# Mutations in an antibody Fv designed against ZapA

The target is the cell division protein ZapA from Cytophagia.

Target sequence: MSQKLPCNIILGIQALALKVQPEEEFCVRKAAKLVNELVKYYEKKTNQTDPGTVMAMVALDLAMCGIKFDNELDEHLHQTQTKNSELLELINSFSN

Starting Fv, numbered sequentially along each chain: VH: QVQLLQSGAELVRPGSSVKISCKASGYDFDDYGMHWVKQRPGQGLEWIGQIKPYNGRAHYNGNFRDKATLTADKSSSTAYMHLSSLTSEDSAVYFCARRELDWPYFDYWGQGTLVTVSA VL: DIQMTQSPASLSVSVGETVTITCRASENIQEILIWYQQKQGKSPQLLVYAAATLADGVPSRFSGSGSGTQYSLKINSLQSEDFGSYYCQHMLNGRPTFGAGTKLEIK

Backbone model:
Amino acid sequence: MSQKLPCNIILGIQALALKVQPEEEFCVRKAAKLVNELVKYYEKKTNQTDPGTVMAMVALDLAMCGIKFDNELDEHLHQTQTKNSELLELINSFSN
Amino acid sequence: QVQLLQSGAELVRPGSSVKISCKASGYDFDDYGMHWVKQRPGQGLEWIGQIKPYNGRAHYNGNFRDKATLTADKSSSTAYMHLSSLTSEDSAVYFCARRELDWPYFDYWGQGTLVTVSA
Amino acid sequence: DIQMTQSPASLSVSVGETVTITCRASENIQEILIWYQQKQGKSPQLLVYAAATLADGVPSRFSGSGSGTQYSLKINSLQSEDFGSYYCQHMLNGRPTFGAGTKLEIK
């Protein structure tokens, strides 16, 4: 568990030499694949050829996805708390 | 399974041109760039360039910018390399090759196409 | 651009010997170094990536090593199927660069 694995990846045109824990390698590879799929998407959609501009679009896309996911978790937590409060109110109405 | 099948050997005269094909199967041709590599005996492997079928754009090694033209036909899943103004220096085996988007190495190669330029 | 200098250019060896092939880069390539094996009349095949990680199915008699600008491929107890050519590769800014190759021939 203490031995990290070498993990060479490419993001767009940028090669990275990483050292990762064995249990993280799958996630790193999956993330690299996702980034490169978005690079391909933005190269096609925008007809953009500058790699830095494409990567900025990818970074924004992924950051927005993260923010939207976080907002969805907050909404689910709030809905659960609301349902729990409604249930408690119903239970209390029976005792009285 | 992934396969890259190249067109057959070419014997051509100096000053002429040649067009080599690379037909892909076993994967979605649009999803990956197609690379081309030149091999001369004793000079190893030299990257020529890449064509991206999904947007039709090619990127070249500067040594080949005036020599090679890369294209792709999505409907036939075939990549092409056109070599112009041939000289004896262009006599070589030419490979098409594919890599995964996130790896720096080529995982699939065509069988190679021998081009011989003879006066 | 990064130059990859490979040595020796050729080597005559016998089955059972141990062989070391070197690849030197013109600048630090951070272990982003690949080795291919190419048998006569065939296309290159992945042998090692990340300088030292063996590709699936590669026998353990092969090992890669190195860091910075200097890298090596070692073949212990060479077998008859190991004869052929070996190439190192690096990739910078989406552009692969290859060494000139090392041809292993039977003595």

All structures are model-generated, and their effects on binding are predicted rather than measured.

## 1. Light-chain T53I and M91Y

In the starting design, light-chain T53 (CDR-L2) grazes target P6, and light-chain M91 (CDR-L3) packs against target I10. With T53I and M91Y, predicted affinity increases, and the variant becomes the parent. Both new residues keep the old contacts, while heavy-chain Y54 gains packing on target E43 and light-chain Q30 on target A17. An aromatic ring plausibly suits the nonpolar I10, but neither mutation is tested alone.

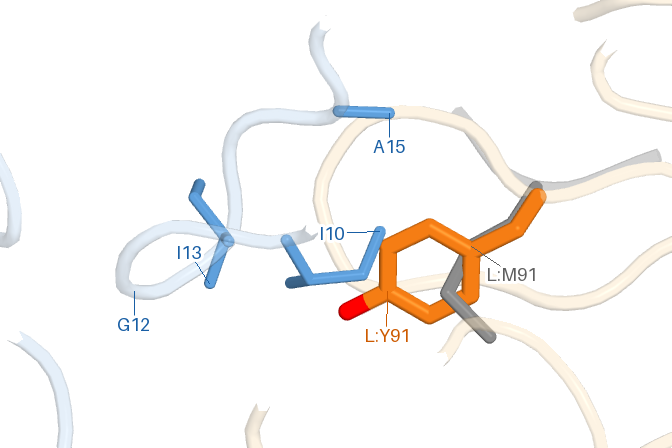
Light-chain M91Y near target I10, I13 and A15, with the old side chain gray, the new one orange and target residues blue. Dashes in these pictures mark polar contacts in a single prediction; the description keeps to bonds found in a majority of the models.

## 2. Heavy-chain W103L and light-chain N93M

W103L replaces a CDR-H3 ring lying against target R29, and N93M replaces an amide at the edge of target I13 and Q14. Predicted affinity decreases, so the parent stays. The variant has no reliable binding pose, which leaves the cause unclear.

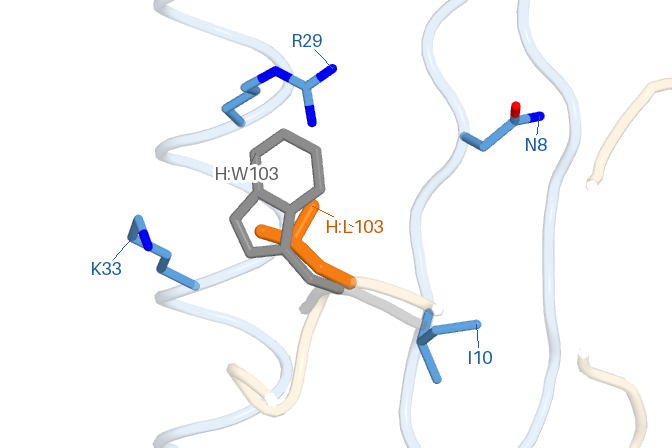
Heavy-chain W103L beside target N8, I10 and R29.

## 3. Heavy-chain D31G, L101I and D102N, and light-chain I53T

Heavy-chain D31 (CDR-H1) forms a salt bridge with target K40, and heavy-chain L101 packs and hydrogen-bonds with target N36. Heavy-chain D102 bridges to target R29 and K33 and pairs its backbone with that of target I10. Light-chain I53 brushes target P6.

These mutations decrease predicted affinity sharply and are dropped. No dependable pose emerges, but removing carboxylates that face basic helical residues is a likely cost.

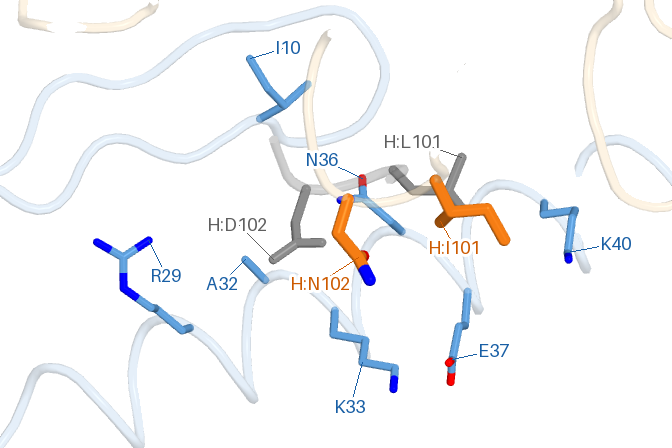
Heavy-chain D102N and L101I with target I10, R29, K33 and N36.

## 4. Heavy-chain R99Q, W103E and F106L, and light-chain A52S

Heavy-chain R99 lightly touches target I10, and heavy-chain W103 rests on target R29. Heavy-chain F106 and light-chain A52 have no lasting target contact. A large decrease in predicted affinity follows, and the parent is retained. With the pose uncertain, one possibility is that glutamate is poorly accommodated near I10, despite the neighbouring arginine.

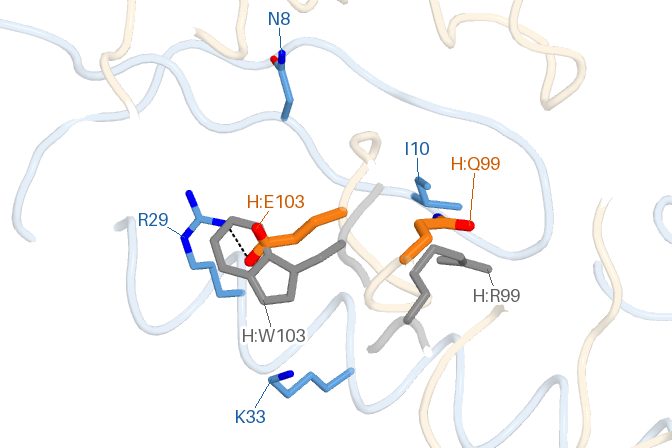
Heavy-chain W103E and R99Q near target I10, R29 and K33.

## 5. Heavy-chain D31W and Y54R, and light-chain N93M

Heavy-chain D31 pairs with target K40, while heavy-chain Y54 (CDR-H2) lies along target K40, E43 and K44 and hydrogen-bonds to E43. Light-chain N93 skims target I13 and Q14. Predicted affinity decreases greatly, and the variant is discarded. It cannot be placed confidently, although losing an acid and adding arginine beside the target's lysines would be expected to disfavor binding.

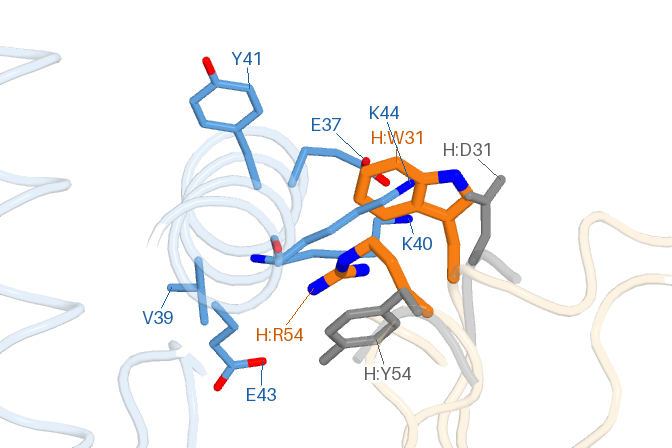
Heavy-chain Y54R and D31W, laid onto the parent's pose, with target K40, E43 and K44.

## 6. Heavy-chain D30K and P104Y, and light-chain A50N

In the parent, heavy-chain D30 forms a salt bridge with target K44, heavy-chain P104 sits against target I10, and light-chain A50 just reaches target N8. The parent stands, because predicted affinity decreases steeply. No clear pose results. The charge reversal may repel K44, and replacing proline may unsettle CDR-H3.

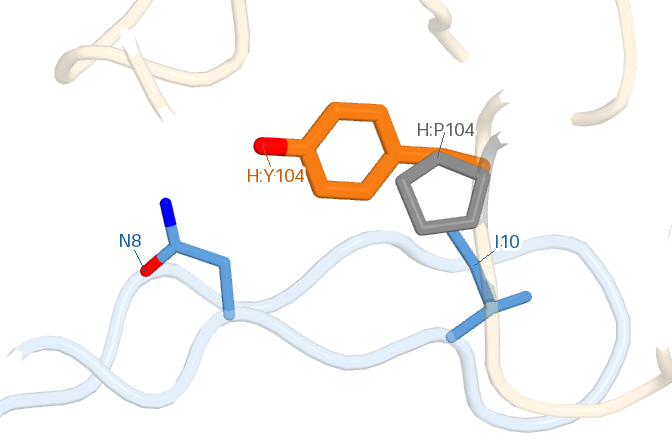
Heavy-chain P104Y beside target N8 and I10.

## 7. Heavy-chain N55I and R57N, and light-chain E31G and N93M

In CDR-H2, N55 grazes target E43 and K44, and R57 packs against target T49. Light-chain E31 has marginal contact with target N8, as does light-chain N93 with target I13 and Q14. Predicted affinity increases, and all these mutations are carried forward.

Heavy-chain I55 now packs against target E43 and N47, and light-chain M93 against target I13, while the other replacements keep the old contacts. Nonpolar side chains may bury more surface than the amides did. N93M also appears in steps 2 and 5, so its value cannot be separated from its companions.

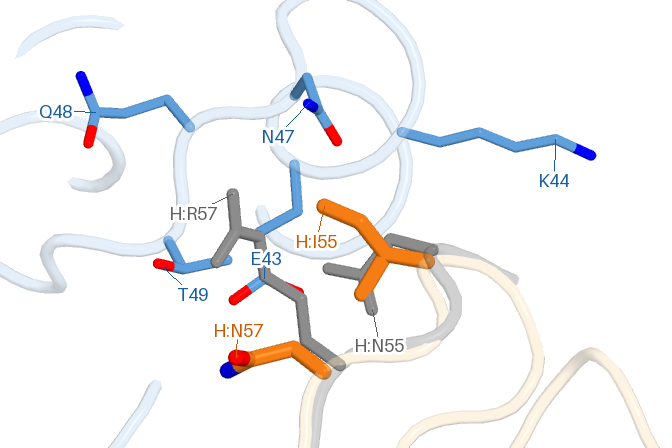
Heavy-chain N55I and R57N with target E43, K44, N47 and T49.

## 8. Heavy-chain L101Y and W103L, and light-chain Q30E

Heavy-chain L101 packs against target N36 and bonds to it through its backbone, heavy-chain W103 covers target R29, and light-chain Q30 brushes target A17. The combination increases predicted affinity and becomes the parent.

Heavy-chain Y101 keeps the packing without the hydrogen bond, heavy-chain L103 only skims target N8, I10 and R29, and light-chain E30 still brushes A17. The backbone bond to target K40 shifts from heavy-chain D31 to D30. Light-chain G31 gains a backbone bond to target N8, heavy-chain Y54 gains packing on target K44, and heavy-chain D102 loses its bridge to R29. These exchanges do not clearly explain the gain, but they suggest that close contact with R29 is dispensable.

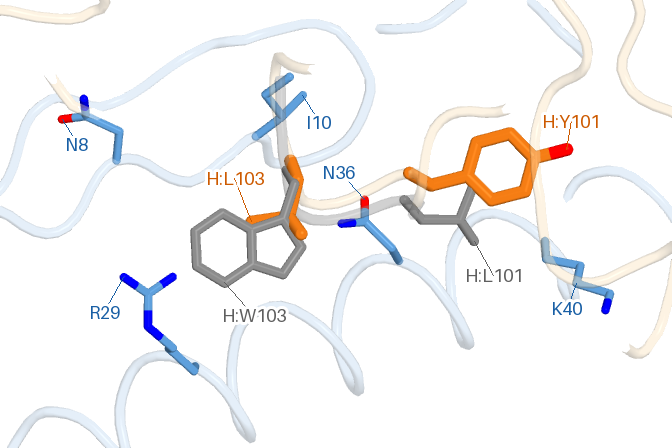
Heavy-chain L101Y and W103L with target I10, R29 and N36.

## 9. Heavy-chain D30N and Y101H

The backbone of heavy-chain D30 bonds to target K40, and heavy-chain Y101 lies against target N36. Here predicted affinity decreases, and neither mutation is kept. H101 preserves the packing, but N30 loses steady contact. The salt bridge from heavy-chain E100 to target K33 also disappears, along with the bond from light-chain G31 to target N8. Less negative charge beside the lysine-rich helix may contribute.

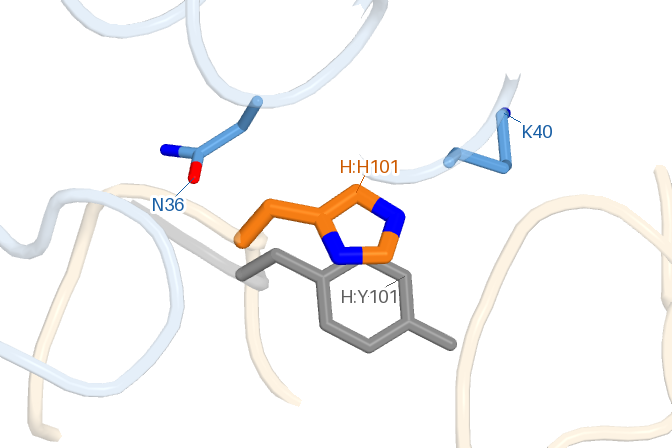
Heavy-chain Y101H beside target N36 and K40.

## 10. Heavy-chain K52Y, Y54F, D102E and P104V

Heavy-chain K52 and Y54 hold target E43 through a salt bridge and a hydrogen bond. Heavy-chain D102 bridges to target K33 and bonds to the backbone of target I10, against which heavy-chain P104 packs. The decrease in predicted affinity is large, leaving the parent unchanged. The pose is unresolved, but removing both the amine and the hydroxyl that serve E43 is a plausible cause.

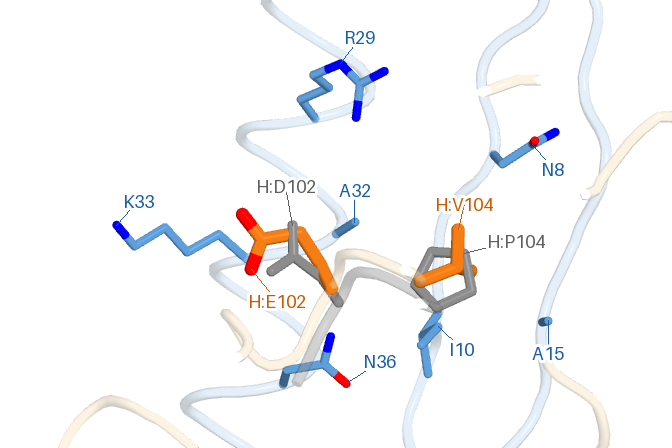
Heavy-chain D102E and P104V with target I10, A32 and K33.

## 11. Heavy-chain Y54W and I55R, and light-chain A50G

Heavy-chain Y54 and I55 cover the target helix around E43, and light-chain A50 grazes target P6 and N8. Predicted affinity decreases markedly, so the mutations are set aside. No trustworthy pose is found. Tryptophan lacks the hydroxyl that bonds to E43, and arginine adds positive charge near target K44; either could matter.

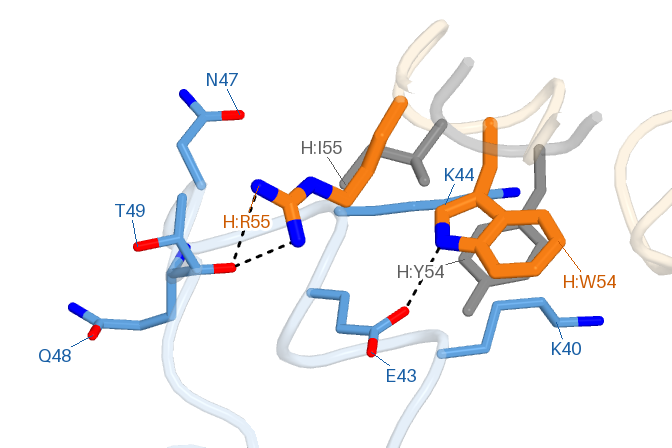
Heavy-chain I55R and Y54W near target K40, E43 and K44.

## 12. Heavy-chain D30L and E100F, and light-chain G31L and G94S

Heavy-chain D30 bonds to target K40, and heavy-chain E100 pairs with target K33. Light-chain G31 bonds to target N8, while light-chain G94 skims target I13. The variant is rejected after a large decrease in predicted affinity. Its placement is uncertain, but it gives up acids facing lysines, as well as glycines that may let the loops approach closely.

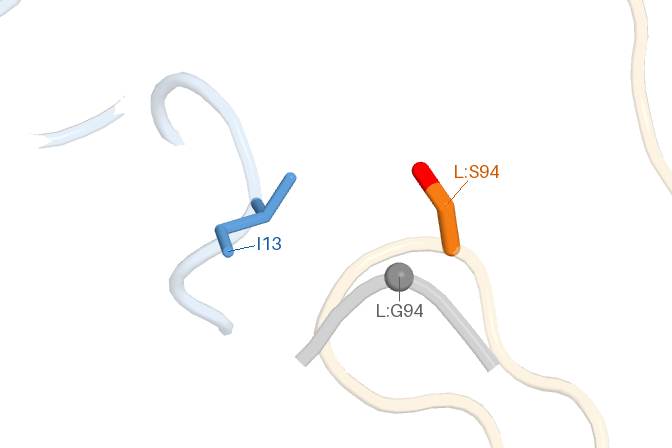
Light-chain G94S, laid onto the parent's pose, beside target I13.

## 13. Heavy-chain Y101L and P104I, and light-chain I32L

Heavy-chain Y101 and P104 pack against target N36 and I10 respectively, and light-chain I32 (CDR-L1) against target N8, A15 and A17. Predicted affinity decreases strongly, and the parent remains.

All this packing survives, and L101 regains its backbone bond to N36, although heavy-chain Y54 loses its packing on target K44. The contacts do not account for so large a loss. Proline's restraint on CDR-H3 may matter more than its nonpolar surface.

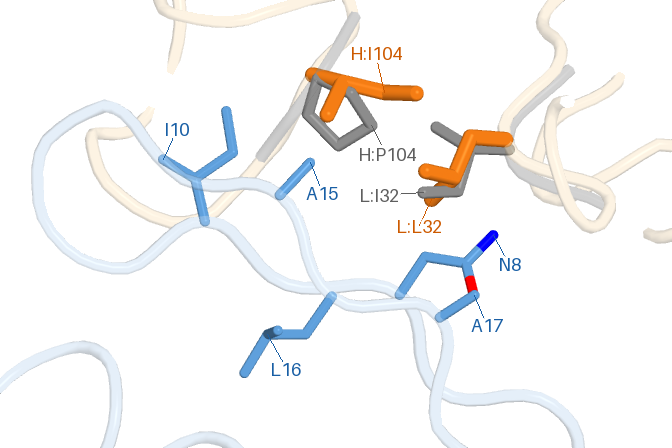
Light-chain I32L and heavy-chain P104I with target N8, I10, A15 and A17.

## 14. Light-chain A52S, L92A and P96I

None of light-chain A52 (CDR-L2), L92 and P96 (both CDR-L3) touches the target consistently. Mutating them together increases predicted affinity, giving a new parent. S52 just reaches target P6, while A92 and I96 make no steady contact. Light-chain Y91 now packs against target I13 and hydrogen-bonds to its backbone, although light-chain G31 loses its bond to target N8. The benefit may be indirect, arising from a better-seated CDR-L3.

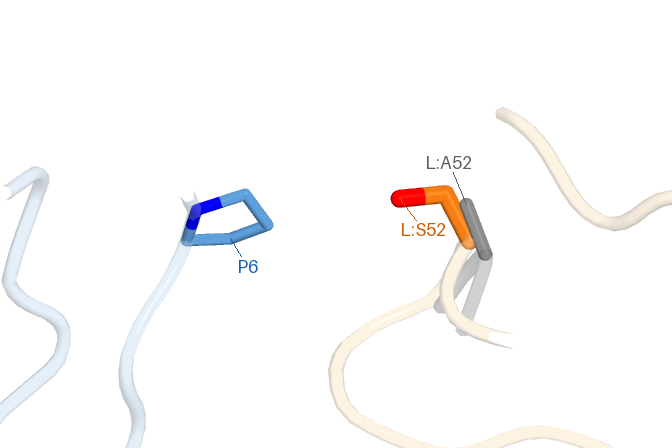
Light-chain A52S beside target P6.

## 15. Light-chain I32T and A50T

Light-chain I32 packs against target A17, and light-chain A50 against target P6. With threonine at both positions, predicted affinity decreases, and the parent is kept. T32 packs against target N8 instead of A17, and T50 against P6 and N8, while light-chain I53 loses its packing on P6. Added contact with the polar N8 apparently does not repay the lost nonpolar packing.

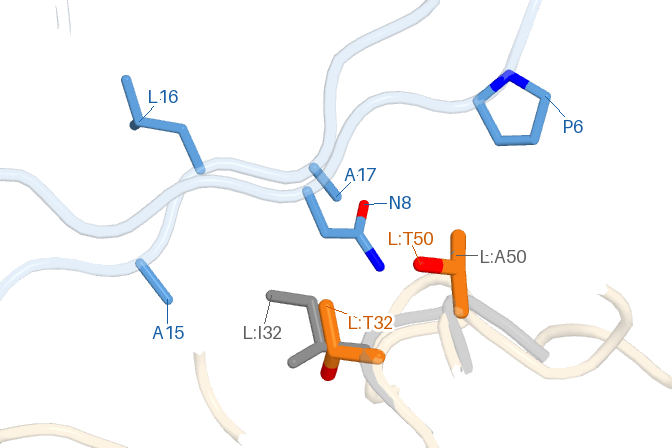
Light-chain I32T and A50T with target P6, N8 and A17.

## 16. Heavy-chain R99S and L103D, and light-chain A50Y and Y91T

Heavy-chain R99 and L103 lie at the edge of target I10, and light-chain A50 sits on target P6. Light-chain Y91 spans target I10, I13 and A15 and bonds to the I13 backbone. Predicted affinity decreases substantially, and nothing is carried forward. No convincing pose remains. Threonine is probably too short to replace the tyrosine, and an acid at heavy-chain 103 again accompanies a loss.

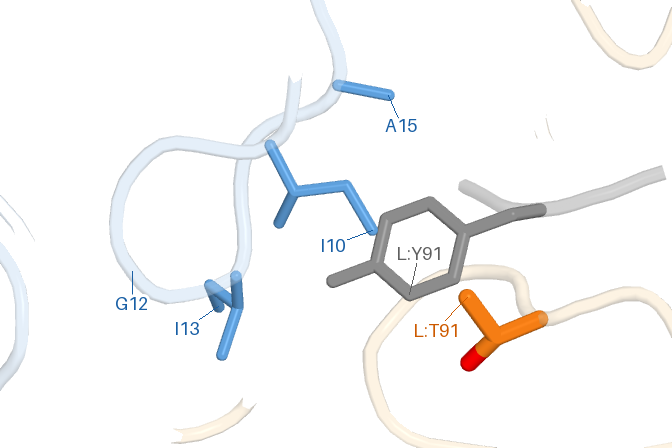
Light-chain Y91T with target I10, I13 and A15.

## 17. Heavy-chain P104V and light-chain I53Y

Heavy-chain P104 packs against target I10, and light-chain I53 against target P6. This pair decreases predicted affinity and is not adopted. Both contacts persist, so they offer no explanation, though the result fits the other losses involving this proline.

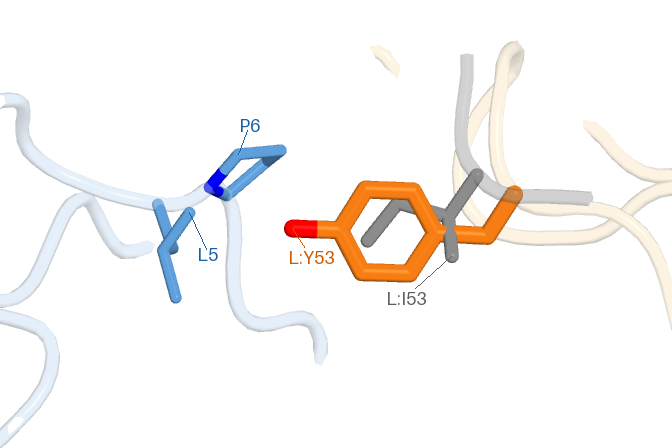
Light-chain I53Y beside target L5 and P6.

## What the predictions favor against ZapA

The best design is the parent from step 14, which accumulates the mutations of steps 1, 7, 8 and 14. Its predicted affinity is far higher than at the start, and its interface is modelled with confidence.

Final Fv: VH: QVQLLQSGAELVRPGSSVKISCKASGYDFDDYGMHWVKQRPGQGLEWIGQIKPYIGNAHYNGNFRDKATLTADKSSSTAYMHLSSLTSEDSAVYFCARREYDLPYFDYWGQGTLVTVSA VL: DIQMTQSPASLSVSVGETVTITCRASENIEGILIWYQQKQGKSPQLLVYAASILADGVPSRFSGSGSGTQYSLKINSLQSEDFGSYYCQHYAMGRITFGAGTKLEIK

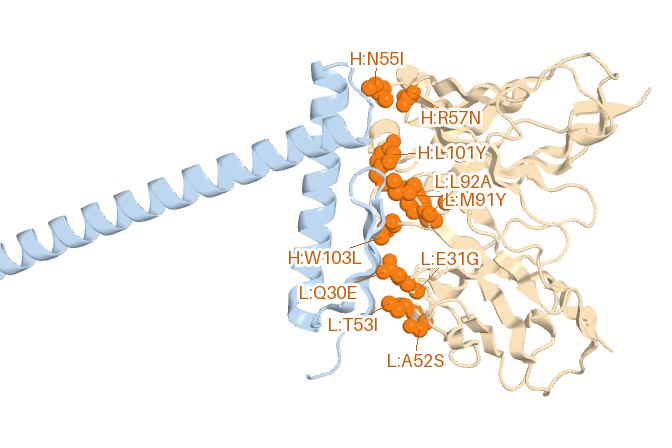
The final complex, with the target pale blue, the binder pale orange and side chains that differ from the start as orange spheres.

Along the target helix, the predictions favor acids facing lysines: heavy-chain D30 and D31 near K40, and heavy-chain E100 and D102 at K33. D31 is retained despite lying close to the like-charged target E37. Target E43 is best served by the positive charge of heavy-chain K52, the hydroxyl of Y54 and nonpolar packing from I55.

On the target's strands and adjoining loop, they favor backbone hydrogen bonds and nonpolar surface. Heavy-chain D102 pairs with the backbone of target I10, and heavy-chain P104 packs against that residue. Light-chain Y91 covers target I10, I13 and A15, with M93 on I13 and Q14. Light-chain I32 meets target A17, and the small light-chain A50 shares target P6 with I53.

The predictions disfavor removing those acids, placing arginine at heavy-chain 54 or 55, putting an acid at heavy-chain 103, and replacing heavy-chain P104 or light-chain A50, I32 or Y91. Because every step combines mutations, these preferences are inferences from recurring patterns and modelled contacts.